# Fitting a minibinder to a TfoX/Sxy family protein

How do you cover exposed aromatic and methionine side chains while accommodating the charged groups among them? This site on a TfoX/Sxy family protein from Pseudomonadota poses that problem to a three-helix, 65-residue minibinder.

Target: MSVSREFLDWVLELLAPLGAVAARRMFGGYGLFLDGLMFAIVVDDVVWFKTDSQNRERFVSIGEPPFTYQRNGKPAQLNFYRAPDEAFDAPHTLKPWARSAFEAALRASRAKSAPRPRKAVD

Starting binder: QEEEDRFAFMALYDKYLDKIAENGVEGEFILTFEEFVDLMRSGKVGSVPSREKRFLLELYREYLQ

The predicted pose of the binder on its target:
């Protein structure tokens, strides 16, 4: 818990240019939120960024794996990919990875379940 | 085993948050992760407000699988 807190604080500081990122506890890990959307999780001092079909290739092309776990004796995975170690060199190297994850979360929040409110005509 | 359930709940909670963000539910009425887990474990999904009830029932069925 306390080591995870130090790691978490470091990650949040690096993410500051993205916006007002908030961390919320999820058992032994954290969810990272921007504008009410969860775009990352932190588990065992590893950051995993939310992905969809549009940003997954960025991770796959450099060999980063998805988060995998066992469910009922079978492998399962989350829609989150490991953040590359190189991304944490500086806030400016981390930001594009984090932004792509936030955009995936935004796309997920807009998908298929509810119609978008139409904008009023000016 | 309990760790396996943890990550399954994280997957379900992610889907819950996506749905809630879509529907414009007020932030103070969004379930925390722990409240969501308690709801899934108890199965009392049928007693939640109707706005999100159908989707929560879908997640509950997914949890049972």
């Amino acid at each position: 818990m306390s080591v995870s807190r130090e790691f978490l604080d470091w990650v949040l500081e690096l993410l500051a240019p993205l916006g007002a990122v908030a961390a919320r506890r999820m058992f032994g890990g954290y969810g990272l939120f921007l504008d009410g959307l969860m775009f990352a999780i932190v588990v065992d001092d590893v950051v995993w960024f939310k992905t969809d079909s549009q940003n997954r290739e960025r991770f796959v092309s450099i060999g980063e794996p998805p988060f995998t776990y066992q469910r009922n004796g079978k492998p399962a995975q989350l829609n989150f990919y490991r953040a590359p170690d190189e991304a944490f060199d500086a806030p400016h190297t981390l930001k594009p990875w984090a932004r792509s994850a936030f955009e995936a979360a935004l796309r997920a929040s807009r998908a298929k379940s509810a119609p978008r409110p139409r904008k009023a005509v000016d | 085993q309990e760790e396996e359930d943890r990550f399954a709940f994280m997957a379900l909670y992610d889907k819950y948050l996506d749905k809630i963000a879509e529907n414009g539910v007020e932030g103070e009425f969004i379930l925390t992760f722990e409240e969501f887990v308690d709801l899934m474990r108890s199965g009392k999904v049928g007693s939640v407000p109707s706005r999100e009830k159908r989707f929560l029932l879908e997640l509950y069925r997914e949890y049972l699988q």

Every structure and binding effect here is predicted by computation, and none is measured. Each design alters the parent sequence, the best binder so far, and replaces it only by improving on it.

## Isoleucine in place of Asp14, alanine in place of Glu58

On binder helix 1, Asp14 touches target Met38 and Phe80 and forms a salt bridge with Lys50. Binder Glu58, on helix 3, has no lasting target contact. By your best estimate, do these substitutions strengthen, weaken or preserve binding?

They preserve it, by this prediction, so the parent stays. Ile14 loses the bridge but adds target Leu78, perhaps an even trade of charge pairing for hydrophobic contact.

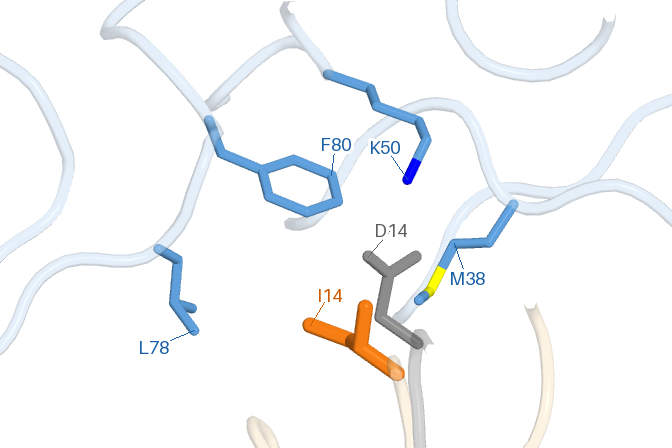
Isoleucine (orange) in place of Asp14 (gray), with target Met38, Lys50, Leu78 and Phe80 (blue). Only one of the repeated predictions is pictured each time, with dashes for its possible hydrogen bonds; only those that persist from model to model count as bonds in the text.

## Methionine in place of Arg6, arginine in place of Val37

Binder Arg6, on helix 1, and Val37, on helix 2, both rest against target Phe27. Does changing them help or hurt?

It hurts predicted binding. The binder cannot be placed reliably, so its new contacts are unknown. Possibly a long, charged arginine fits poorly where valine meets the ring.

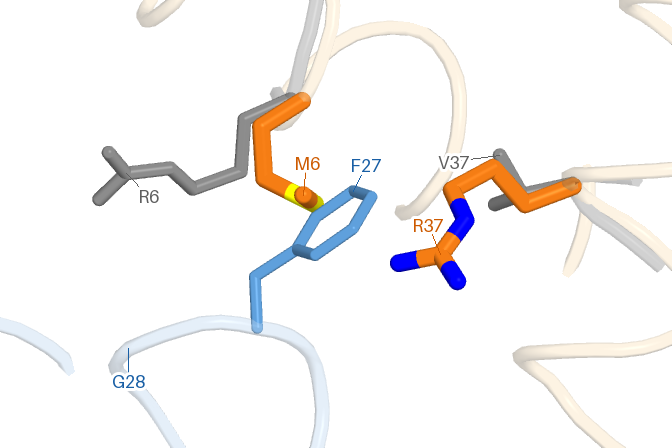
Methionine in place of Arg6 and arginine in place of Val37, overlaid on the parent's pose beside target Phe27 and Gly28.

## Leucine in place of Ala21, isoleucine in place of Phe33

Binder Ala21, late in helix 1, touches target Ser109, while binder Phe33, on helix 2, meets target Met26 and Phe27. Does this pair cost us anything?

Yes, predicted binding falls sharply, and no dependable complex emerges. Crowding at position 21 or loss of the aromatic ring could be responsible.

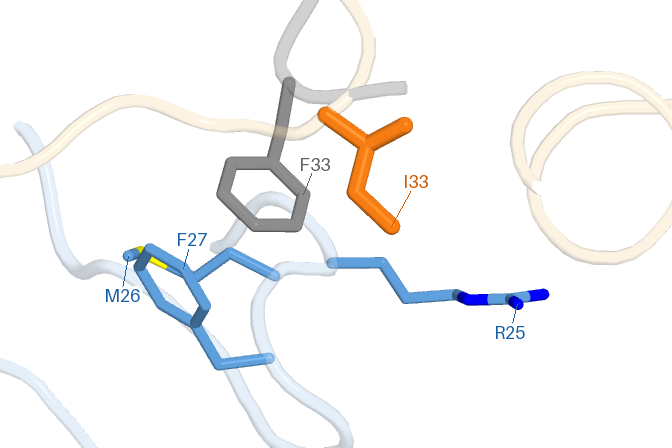
Isoleucine in place of binder Phe33, with target Arg25, Met26 and Phe27.

## Tyrosine in place of Met10, Asp18 and Val37

Binder Met10 touches target Met26, binder Asp18 pairs with target Lys50 and touches Ala108, and binder Val37 meets target Phe27. Tell me, is this design better or worse than the parent sequence?

Far worse, the prediction says. Its placement is uncertain, but three bulky rings may be more than the interface can accommodate.

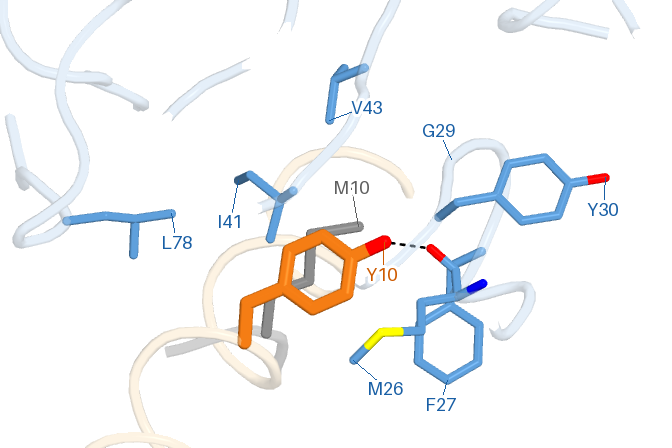
Tyrosine in place of Met10, with target Met26, Phe27, Ile41 and Val43.

## Isoleucine in place of Ala11, leucine in place of Glu62

Binder Ala11 grazes target Tyr69 and Leu78, and binder Glu62, on helix 3, just reaches target Arg71. Can you tell me whether these substitutions improve or worsen binding?

They greatly worsen it in the model, leaving no trustworthy contacts to inspect. Alanine's light touch need not mean there is room for a branched side chain.

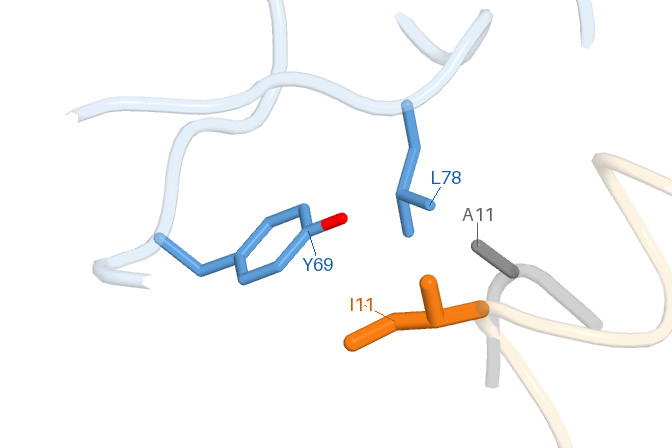
Isoleucine in place of Ala11, with target Tyr69 and Leu78.

## Leucine in place of Glu22

Near the end of helix 1, binder Glu22 touches target Ala111 and hydrogen-bonds to the Ser113 backbone. Would you expect leucine to strengthen, weaken or preserve binding?

It strengthens predicted binding and is carried forward. Leu22 lies against target Ser109, while binder Asp18, Lys19 and Asn23 gain contacts with target Ser109, Lys112 and Ser113, respectively. Removing the charge may let this stretch settle closer.

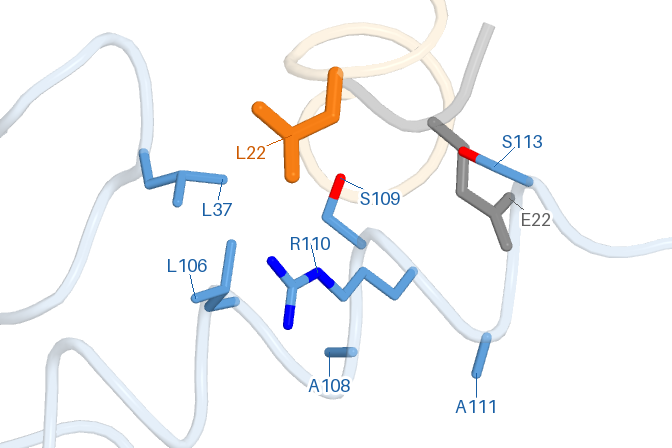
Leucine in place of Glu22, with target Ala108, Ser109, Ala111 and Ser113.

## Arginine in place of Glu3, leucine in place of Phe7

Early in helix 1, binder Glu3 brushes target Met1, and binder Phe7 nestles among target Met1, Val43, Phe67 and Tyr69. Do these substitutions help or hurt?

They hurt badly, by this prediction, and the binder finds no convincing position. Leucine may fail to fill the ring's space, though the two effects cannot be separated here.

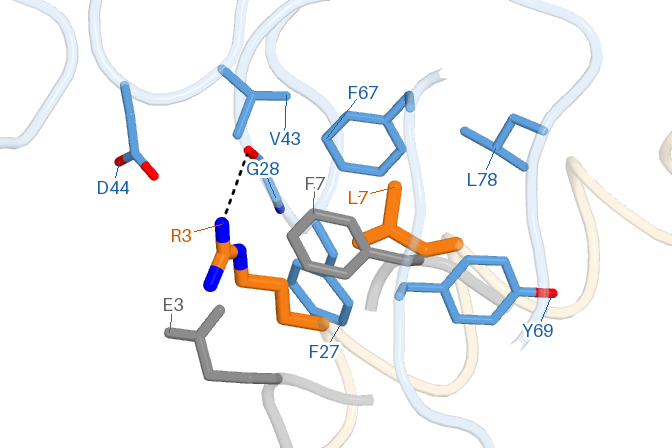
Leucine in place of Phe7 and arginine in place of Glu3, with target Val43, Asp44, Phe67 and Tyr69.

## Leucine in place of Phe7, isoleucine in place of Ala8

Binder Phe7 occupies that same hydrophobic cluster, and its neighbor Ala8 touches target Arg71. Is there a cost to this pairing?

Yes, a large predicted loss, again without a reliable structure. Suspicion falls on Leu7, which this design shares with the previous one.

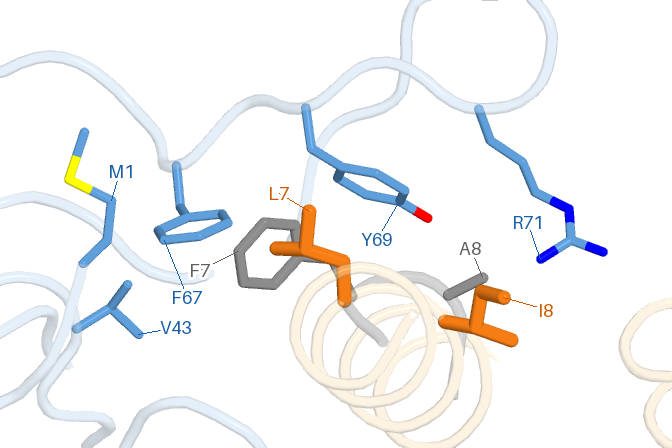
Leucine in place of Phe7 and isoleucine in place of Ala8, with target Val43, Phe67, Tyr69 and Arg71.

## Isoleucine in place of Ala8, alanine in place of Arg54

Binder Ala8 meets target Arg71, whereas binder Arg54, on helix 3, has no consistent target partner. Tell me, does this design bind better or worse than its parent?

Better, as computed, and both substitutions stay. Ile8 keeps the contact, perhaps covering more of the arginine's hydrocarbon stem, and binder Glu4 gains a hydrogen bond to the target's Asn72 backbone. Ile8 is evidently tolerated, which further implicates Leu7.

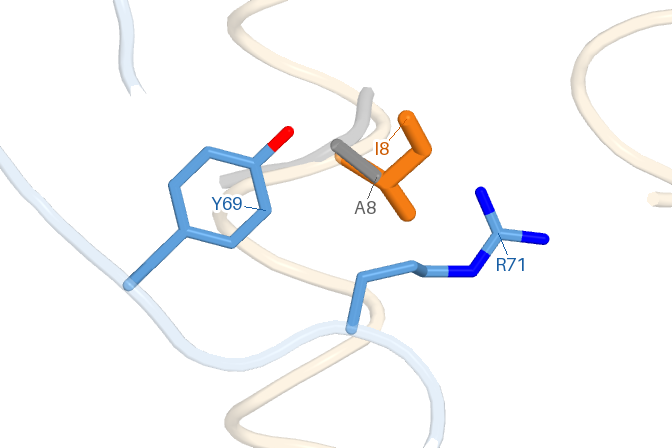
Isoleucine in place of Ala8, with target Tyr69 and Arg71.

## Glutamine in place of Arg6, arginine in place of Asp38

Binder Arg6 lies against target Phe27 and hydrogen-bonds to its backbone. Binder Asp38, on helix 2, makes no persistent target contact. Can you say whether binding improves or worsens?

It improves in the model, giving a new parent sequence. Gln6 loses the hydrogen bond but touches target Met1 as well as Phe27, and binder Met10 also reaches that methionine. Arg38 finds no steady partner, so closer packing around target Met1 may contribute.

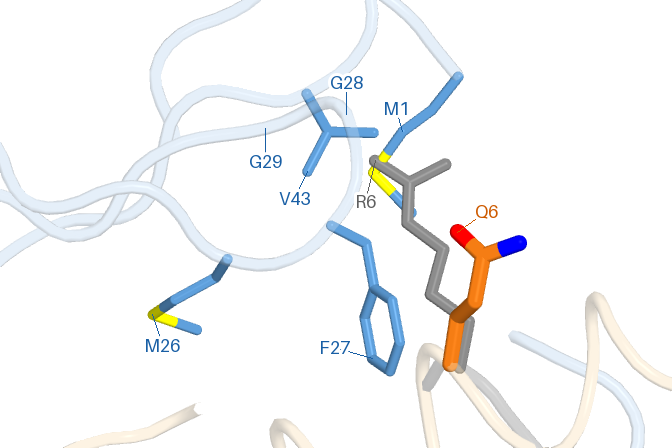
Glutamine in place of Arg6, with target Met1, Met26 and Phe27.

## Valine in place of Phe9, isoleucine in place of Asp14, glutamine in place of Leu22

Binder Phe9 and Leu22 touch target Phe27 and Ser109, respectively, and binder Asp14 pairs with target Lys50 beside Met38 and Phe80. What is your estimate: stronger, weaker or unchanged?

Stronger, by this prediction, and all three are kept. Val9 and Ile14 retain the hydrophobic contacts, without the salt bridge, while Gln22 adds a hydrogen bond to the target's Ala108 backbone. That bond may matter, since the earlier Ile14 design shows no gain, but nothing isolates it.

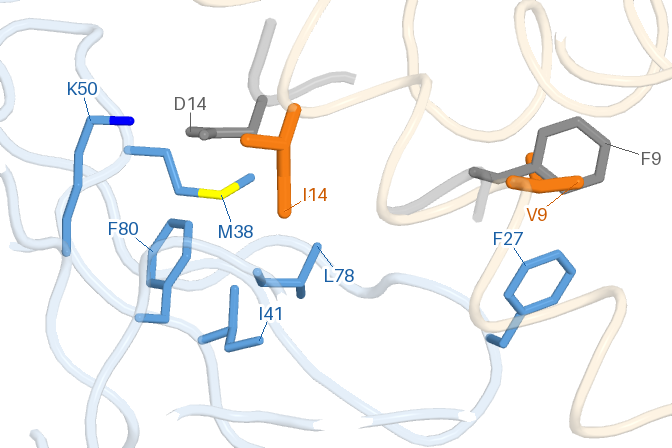
Isoleucine in place of Asp14 and valine in place of Phe9, with target Phe27, Met38, Lys50 and Phe80.

## Alanine in place of Ile8 and Ile14, glutamate in place of Val25

Binder Ile8 touches target Arg71, and binder Ile14 covers target Met38 and Phe80. Val25, in a binder loop, has no regular target contact. Do these substitutions help or hurt?

They hurt predicted binding. Ala8 still reaches the arginine and Glu25 stays unengaged, but Ala14 only skims its partners, suggesting that lost hydrophobic coverage contributes.

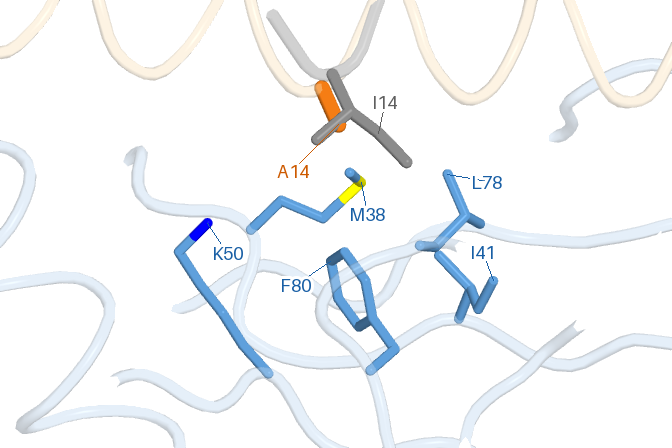
Alanine in place of Ile14, with target Met38, Lys50 and Phe80.

## Glutamate in place of Phe33

The binder's Phe33 leans on target Met26 and Phe27. Does this lone substitution cost us anything?

Yes, a great deal of predicted binding. Glu33 still touches target Phe27 but loses Met26. A carboxylate is costly to strip of water and probably makes a poor cover for this nonpolar patch.

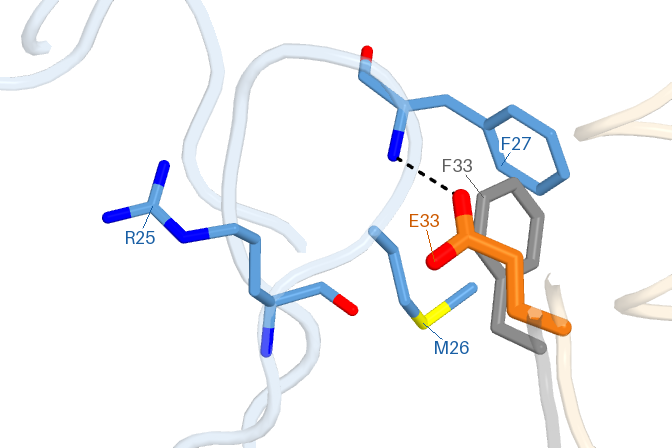
Glutamate in place of binder Phe33, with target Arg25, Met26 and Phe27.

## Leucine in place of Phe7, alanine in place of Val37

Binder Phe7 contacts target Met1, Val43, Phe67 and Tyr69, while binder Val37 flanks target Phe27. Tell me, do smaller side chains leave binding better or worse?

Worse, as modelled. Leu7 keeps the aromatic partners but loses target Met1 and Val43, and Ala37 falls short of target Phe27. Either gap could explain the decline.

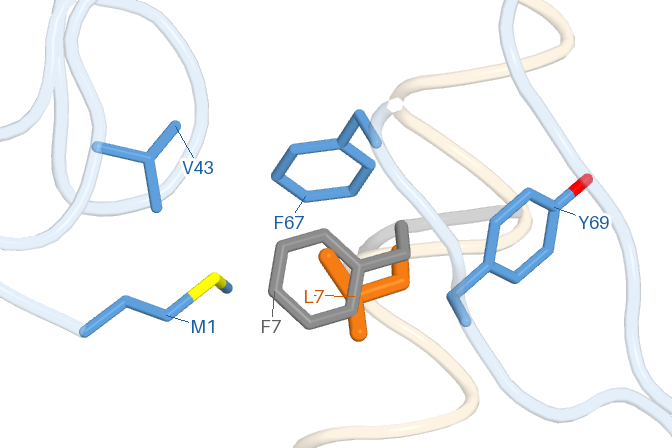
Leucine in place of Phe7, with target Met1, Val43, Phe67 and Tyr69.

## Arginine in place of Glu3, alanine in place of Ile20, isoleucine in place of Phe55

Binder Glu3 now hydrogen-bonds to the target's Met1 backbone and sits near target Asp44. Binder Ile20 and Phe55 lack stable target contacts. Can you tell me whether binding improves or worsens?

It improves, by this prediction, and all three enter the parent sequence. Arg3 gives up the hydrogen bond for a salt bridge with target Asp44, while Ala20 and Ile55 remain unengaged. Turning repulsion into attraction is a plausible cause, though the other substitutions could affect the fold.

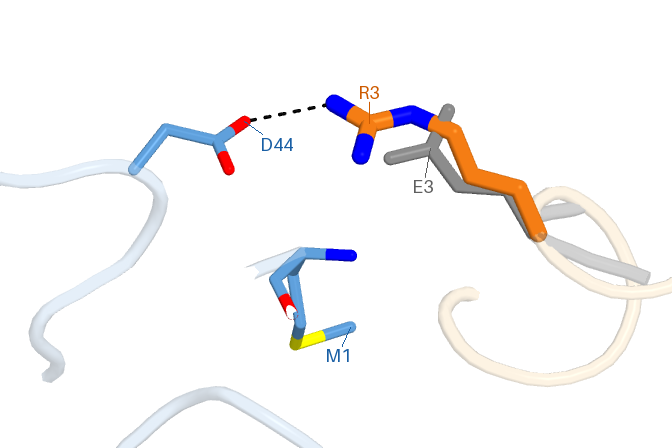
Arginine in place of Glu3, with target Met1 and Asp44.

## Threonine in place of Met10, tyrosine in place of Leu17

Binder Met10 now spans target Met1, Met26 and Phe67, and binder Leu17 meets the target's Phe33 and Met38. Would you estimate that binding strengthens, weakens or holds?

It weakens greatly in the model. Tyr17 keeps leucine's partners and adds a hydrogen bond to the target's Gly36 backbone, but Thr10 only grazes target Met26 and Phe27. Losing methionine's reach may outweigh the new bond.

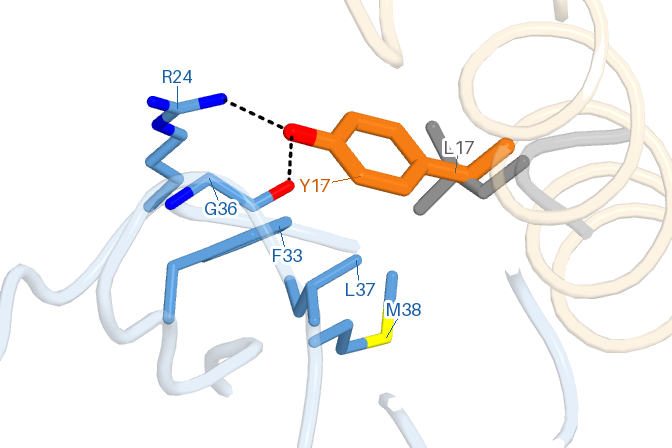
Tyrosine in place of Leu17, with target Phe33, Gly36 and Met38.

## What does this target want from a binder?

The best design overall is the one that introduces Arg3, Ala20 and Ile55, inheriting Gln6, Ile8, Val9, Ile14, Gln22, Arg38 and Ala54. It is predicted to bind far better than the start, with a confidently modelled interface.

Final binder: QEREDQFIVMALYIKYLDKAAQNGVEGEFILTFEEFVRLMRSGKVGSVPSREKAILLELYREYLQ

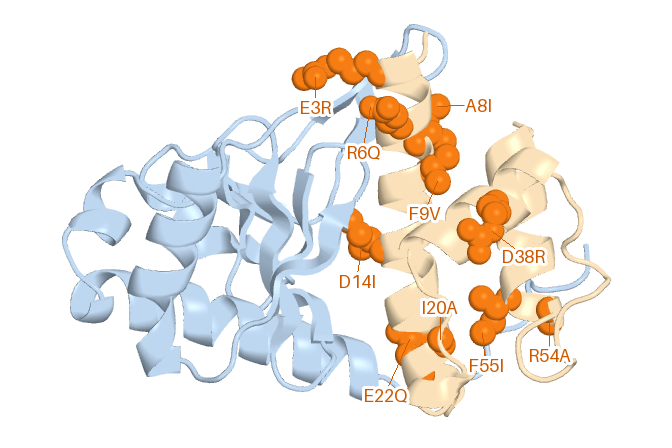
The final complex, with the target pale blue, the binder pale orange and side chains that differ from the start as orange spheres.

The predictions favor a hydrophobic face along binder helix 1: aromatic Phe7 against target Val43, Phe67 and Tyr69, flexible Met10 reaching target Met26, and aliphatic Ile14 and Leu17 over target Met38. From helix 2, they favor aromatic Phe33 and compact Val37 around target Phe27. Among these binder residues, only Phe33 is tested alone.

Around that core, the favored binder has Arg3 opposite target Asp44, Asp18 opposite target Lys50, Ile8 along target Arg71, and an uncharged residue at position 22.

The predictions argue against glutamate at binder position 33. More tentatively, because the substitutions come in groups, they discourage shrinking positions 7, 10 and 14, adding bulk at 10, 11, 18 and 21, and replacing Val37 with alanine, arginine or tyrosine.